# Nanobody design against an Actinomycetes DUF2630 protein

The target was a DUF2630 family protein from Actinomycetes, or possibly one domain of it. Its site comprised a helical face (A22, R25, L26, E29, M55, R58, R59, A62, M63, L66 and L70) and an acidic, partly hydrophobic loop (P9, W11, V12, D13, D15, L16 and L17). All structures and binding effects below came from computation rather than experiment.

Target sequence: MAEKDIDAPDWVDQDLLTKDEAAERLDEEIVLVRERLARLEAGSAGPDPESAIAMVRRRLVAMEELRTSLREELETAAP

Starting nanobody: EVQLQASGGGLVQAGGSLRLSCAASGRLSLDLAVAWFRQAPGKEREFVTAIAISNGRTSYTDSVKGRFTISRDNAKNTVYLEMNSLKPEDTAVYYCATKPRFLFPYADNEDLAQYWGQGTQVTVSS

Here is the predicted structure of the unmutated complex.
Amino acid sequence: MAEKDIDAPDWVDQDLLTKDEAAERLDEEIVLVRERLARLEAGSAGPDPESAIAMVRRRLVAMEELRTSLREELETAAP
Amino acid sequence: EVQLQASGGGLVQAGGSLRLSCAASGRLSLDLAVAWFRQAPGKEREFVTAIAISNGRTSYTDSVKGRFTISRDNAKNTVYLEMNSLKPEDTAVYYCATKPRFLFPYADNEDLAQYWGQGTQVTVSS
Repeated sequence: MAEKDIDAPDWVDQDLLTKDEAAERLDEEIVLVRERLARLEAGSAGPDPESAIAMVRRRLVAMEELRTSLREELETAAP
Repeated sequence: EVQLQASGGGLVQAGGSLRLSCAASGRLSLDLAVAWFRQAPGKEREFVTAIAISNGRTSYTDSVKGRFTISRDNAKNTVYLEMNSLKPEDTAVYYCATKPRFLFPYADNEDLAQYWGQGTQVTVSS
């Protein structure tokens, strides 16, 4: 059987790296999304700012929920 | 910031084929994935397929497996969706969107997508 993590690039190593990388990258992306939301709420130009705000808020919620899930997984797997 | 343009939609008879293109205005970073979603009138937008730009890994919703093929041409900053054996239930506006590659395992969650293109209409008549 193939070993975990190292010799199965699409299987375990990518999943673990993706989860660790995802948690760190989500912190970075959440900052950017919050900045975008602040610009939209400050009255950025556009014919339908309420729709754009709603979309960005849904993205932020989804990212924060994923971050919470990944942190729980990382905490239960930590040594 | 990447701007996307989806094109290639049209009217086709059931059993026919169409190829959609999603062209990016700038370079598609290897750190991205591109996903296609579709929305039929009166229905929620749903995931169709996605591809990771760096390695070409793909994901498909069950209803299109075997009929649709996603591919990318990194030199042209373009992702293609080849649709074969089209059915009337494939009628929808098709959208392409990007998300960071690390979110590829969550490709079906449209709320995680970052940049969206304008949609292109696909109409399949019986």

Numbering runs sequentially along each chain, with no antibody scheme. Mutations were made on the binder, each round starting from the parent, the best design up to then.

At the start, binder F102 lay against target R25, L26 and E29, Y106 against target L66, and L112 against target A62 and M63. Target R59 touched binder Q114 and hydrogen-bonded to the backbone of L112 and A113. Binder D31 and D111 formed salt bridges with target R25 and R58, respectively.

## CDR3 and the helical face

In round 1, the N55Q+P105L+L112S mutant was predicted to bind less avidly than the parent. Neither N55 in CDR2 nor P105 in CDR3 had held a steady contact, whereas L112 had covered target A62 and M63. A small, polar serine would leave that greasy patch uncovered, a plausible but unisolated cause. The mutant could not be placed reliably on the target.

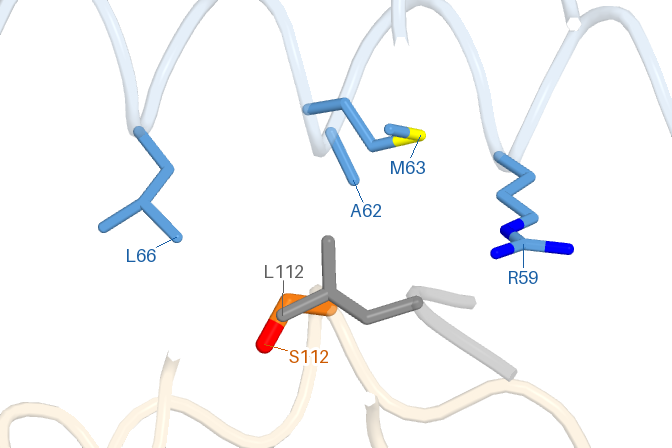
Binder L112S beside target R59, A62, M63 and L66, with the old side chain gray, the new one orange and target residues blue. The close-ups each come from a single predicted structure, whose polar contacts are dashed; the text goes by what most predictions agree on, which may be fewer bonds.

The R101N+D111E+L112V variant of round 2 was expected to lose affinity. Binder R101 had only grazed target Q14. Glutamate at 111 kept the charge that paired with target R58 but lengthened its reach, while valine shortened the side chain facing A62 and M63. No dependable binding mode emerged, and the mutations could not be judged separately.

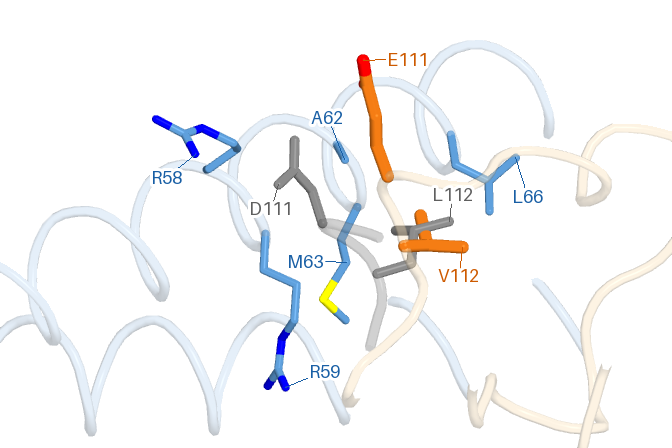
Binder L112V+D111E near target R58, R59, A62, M63 and L66.

For predicted binding, D111Q in round 3 was about neutral, and the parent was kept. The salt bridge to target R58 disappeared, and glutamine only brushed R58, R59 and A62. Elsewhere, target D15 picked up packing from binder R57 and a salt bridge from R101. Either the original charge pair mattered little or these contacts made up for it.

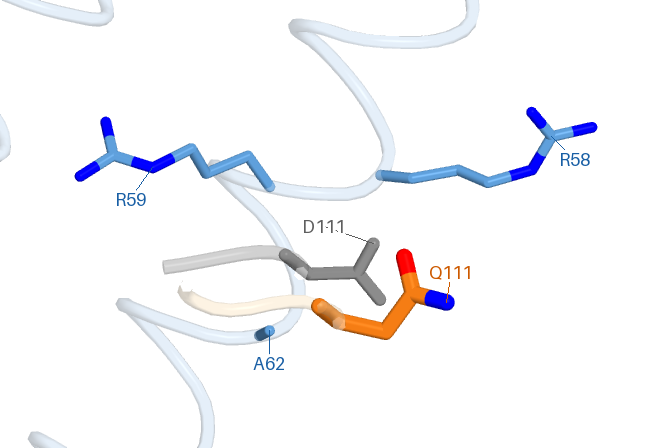
Binder D111Q with target R58, R59 and A62.

Round 4 put L112W on the binder, and computed affinity decreased relative to the parent. Leucine's fit against target A62 and M63 gave way to an uncertain placement of the whole nanobody. Tryptophan is also hydrophobic, so its bulk was probably the obstacle, beside a backbone that had to stay within reach of target R59.

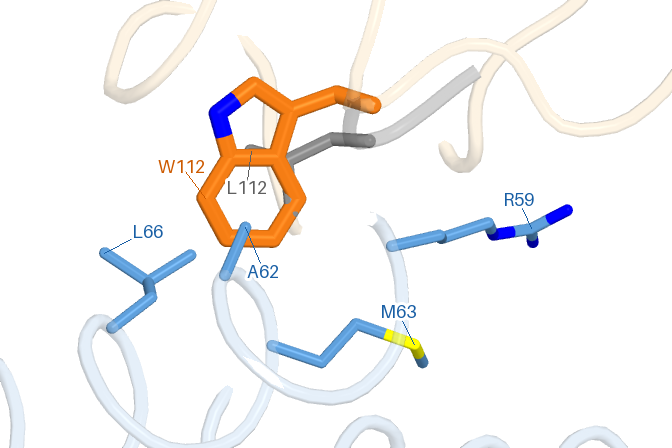
Binder L112W against target R59, A62, M63 and L66.

The round 5 mutant, R57P+F102L+P105I, was predicted to bind more weakly than the parent. Binder R57 and P105 had no steady partners, although adding or removing proline can reshape a loop. Only F102 had been firmly engaged, with target R25, L26 and E29. The model settled on no convincing complex.

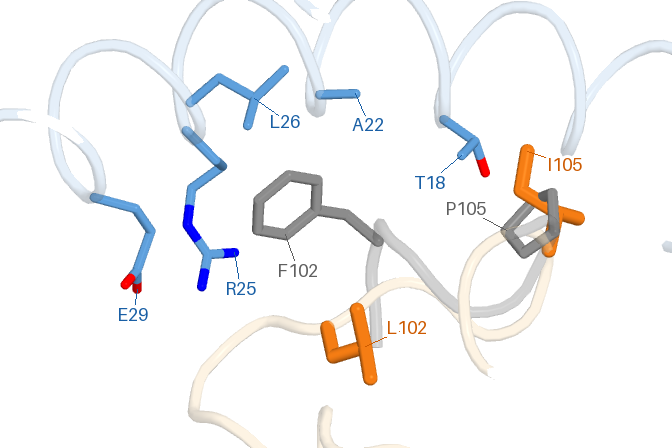
Binder F102L+P105I laid onto the parent's pose, near target T18, A22, R25, L26 and E29.

In round 6, F102L alone was also expected to lose affinity, again leaving the binding mode unresolved. The flat phenyl ring had spanned target L26 and the neighboring R25 and E29 side chains, and leucine probably offered too little surface to replace it. This mutation could have sufficed to explain round 5.

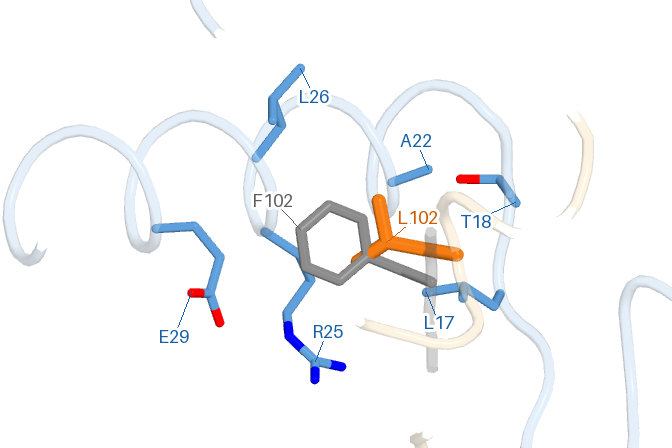
Binder F102L among target L17, T18, A22, R25, L26 and E29.

For modelled binding, L112I in round 7 was harmful. Isoleucine matches leucine in size and hydrophobicity but branches nearer the backbone, and with it the complex could no longer be placed with confidence. Together with the tryptophan result, this suggested that target A62 and M63 called for leucine's particular shape.

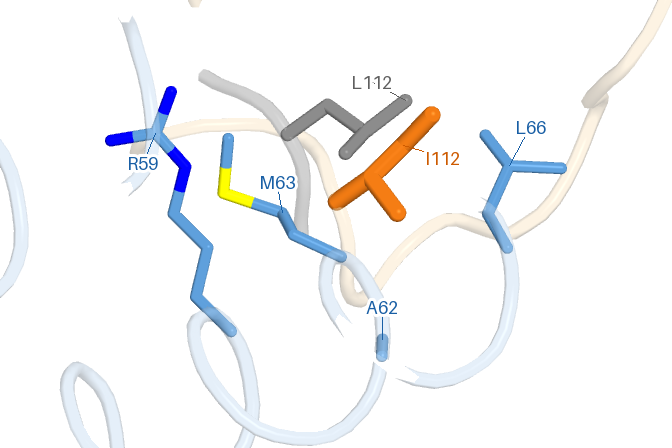
Binder L112I beside target R59, A62, M63 and L66.

## The start of CDR3 and target E29

Round 8 introduced K99A+P100L+D108K, and predicted affinity increased, making this the new parent. P100 had only skimmed target E29 and R59, whereas L100 packed against E29, presumably along its aliphatic stem. Position 99 had no steady contact before or after, and the previously unengaged position 108 now just reached target K4.

The nanobody also shifted. Binder F102 gained target L17 and Y106 gained K19 and A22, while the backbone hydrogen bond from A113 to target R59 was lost. Extra packing may have outweighed that loss, but no single mutation could be credited.

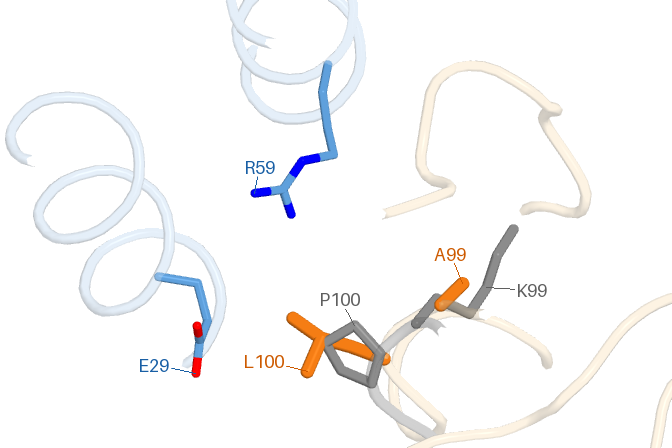
Binder P100L+K99A with target E29 and R59.

The L100V+L103Y+F104H mutant of round 9 was predicted to bind far less avidly than this parent. Binder L100 had rested on target E29 and F104 on W11, with L103 lightly touching L26 and L66. The mutations shortened the first side chain and made the others more polar, possibly weakening hydrophobic packing across the loop. No credible arrangement with the target remained.

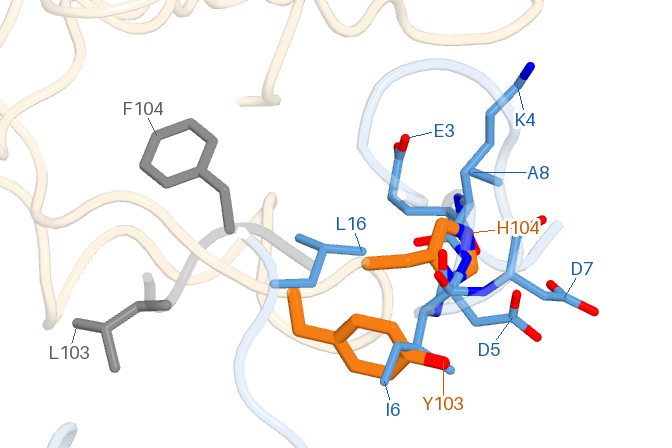
Binder L103Y+F104H laid onto the parent's pose, with target E3, K4, D5, I6, D7, A8 and L16.

## CDR2, CDR3 and the acidic loop

In round 10, the A52K variant was expected to gain a great deal of affinity, and it became the parent. Alanine in CDR2 had packed on target W11; lysine instead formed a salt bridge with D15. A long, positive side chain suited this aspartate-rich loop, and the new pairing probably drove the gain. The binder shifted again, and Y106 gave up target K19 and A22.

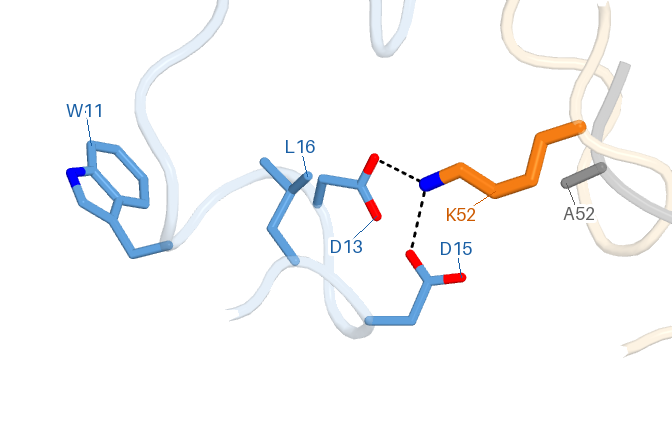
Binder A52K beside target W11, D13, D15 and L16.

For predicted binding, L100F+N109R+L112S in round 11 was very harmful. It enlarged the residue on target E29, added positive charge at a position that had grazed A62, and removed the leucine covering A62 and M63. The complex became poorly defined. Losing L112 was a likely contributor, though the other mutations may have added to it.

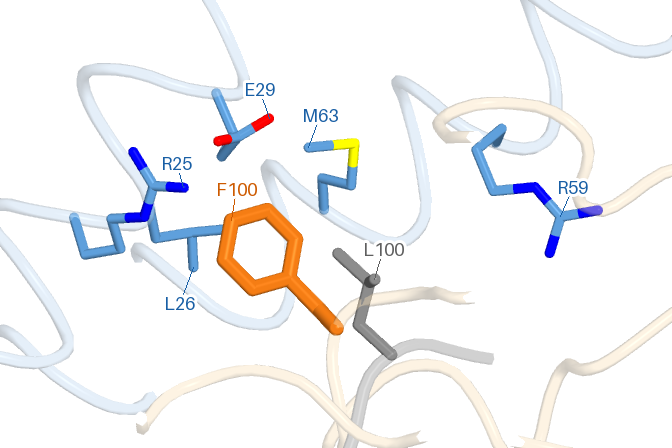
Binder L100F near target R25, L26, E29, R59 and M63.

Round 12 put R57K+R101K+L112Q on the binder, and computed affinity fell far below the parent's. R57 had hydrogen-bonded to the backbone of target D5, and R101 had brushed D15. Both lysines preserved charge, whereas glutamine brought a polar amide to the A62 and M63 patch. With no reliable placement, suspicion again fell on position 112, without proof.

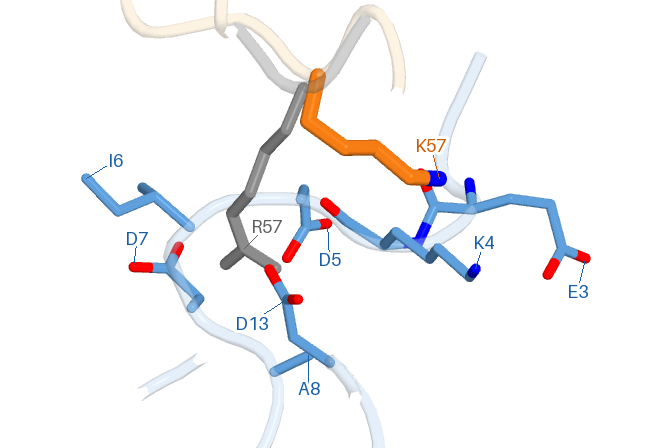
Binder R57K laid onto the parent's pose, near target E3, K4, D5, I6, D7, A8 and D13.

The R101G mutant of round 13 was predicted to bind much as the parent did, and it was not carried forward. Arginine's light touch on target D15 vanished, and glycine made no steady contact. The side chain seemed dispensable here, perhaps because binder K52 already paired with D15.

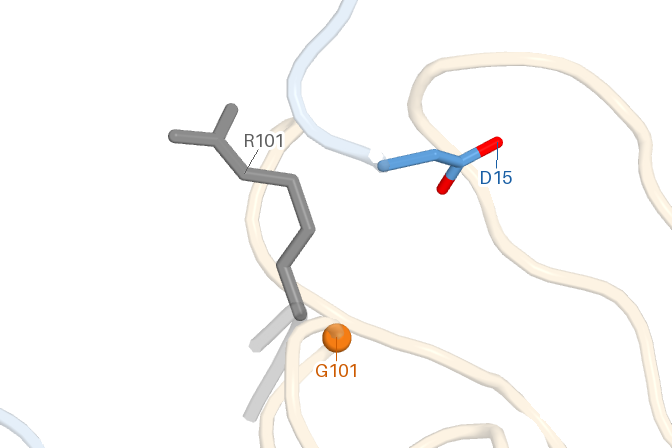
Binder R101G with target D15.

In round 14, the K52Y+Y106P variant was expected to lose much of the parent's affinity. Tyrosine could not supply lysine's salt bridge to target D15, and proline removed the ring lying on L66 and L70 while constraining the CDR3 backbone. Either change might have explained why no trustworthy complex was found.

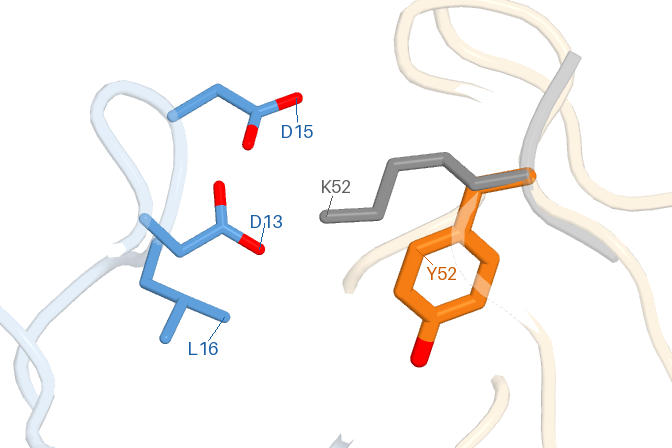
Binder K52Y laid onto the parent's pose, beside target D13, D15 and L16.

For modelled binding, R101W in round 15 was severely harmful. Tryptophan packed on target D15 and L17, where arginine had barely reached D15, and the nanobody moved. Binder A33, F104 and P105 gained contact with target W11, but Y106 left L66. Since glycine had been tolerated, the bulky ring probably forced a poorer fit despite the added contacts.

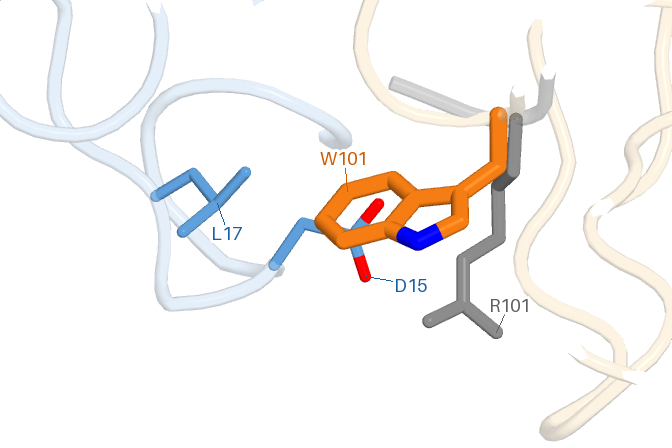
Binder R101W against target D15 and L17.

Round 16 introduced S54R+R57Y, and predicted affinity increased, so both were kept. Position 54 barely met target D15 as either serine or arginine. Position 57 exchanged its hydrogen bond to the target D5 backbone for tyrosine packing on W11 and D13. Binder K52 also gained a hydrogen bond to the D15 backbone, and N55 one to D13. The ring may have seated CDR2 more closely, and R54's charge may have suited the acidic loop, but their effects were not separated.

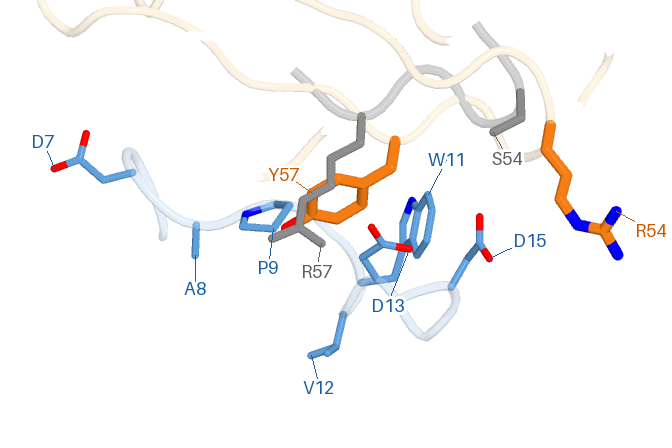
Binder R57Y+S54R along target D7, A8, P9, W11, V12, D13 and D15.

## The assembled interface

The best design overall carried A52K+S54R+R57Y+K99A+P100L+D108K. It had a confidently modelled interface and was predicted to bind far better than the starting nanobody.

Final nanobody: EVQLQASGGGLVQAGGSLRLSCAASGRLSLDLAVAWFRQAPGKEREFVTAIKIRNGYTSYTDSVKGRFTISRDNAKNTVYLEMNSLKPEDTAVYYCATALRFLFPYAKNEDLAQYWGQGTQVTVSS

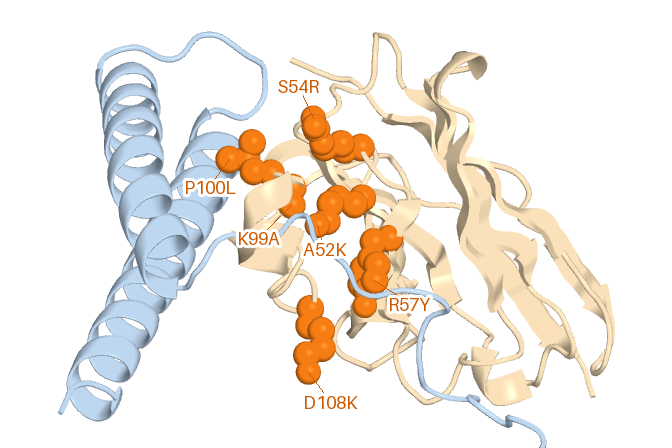
The whole final complex, with the target pale blue, the binder pale orange and side chains that differ from the start as orange spheres.

## What the target wants

On the helical face, the predictions favored shaped hydrophobic contacts. Binder 102 called for an aromatic ring across target L17, A22, R25 and L26. Binder 112 called for leucine on target A62 and M63, with its backbone bonded to R59. Binder L100 on E29, L103 on L26 and Y106 on L66 filled out this surface, though none was tested alone.

At the loop, the predictions favored positive charge, above all binder K52, which finally paired with both target D13 and D15. Binder Y57 and N55 accompanied it against W11 and D13. Binder R101 and D111 ended in salt bridges to target D15 and R58, yet each had been replaced in an earlier parent at little predicted cost.

The changes to avoid, by these predictions, were replacing L112 even with its isomer, shrinking F102 to leucine, and putting a bulky ring at 101, especially where new contacts came at the expense of the existing fit.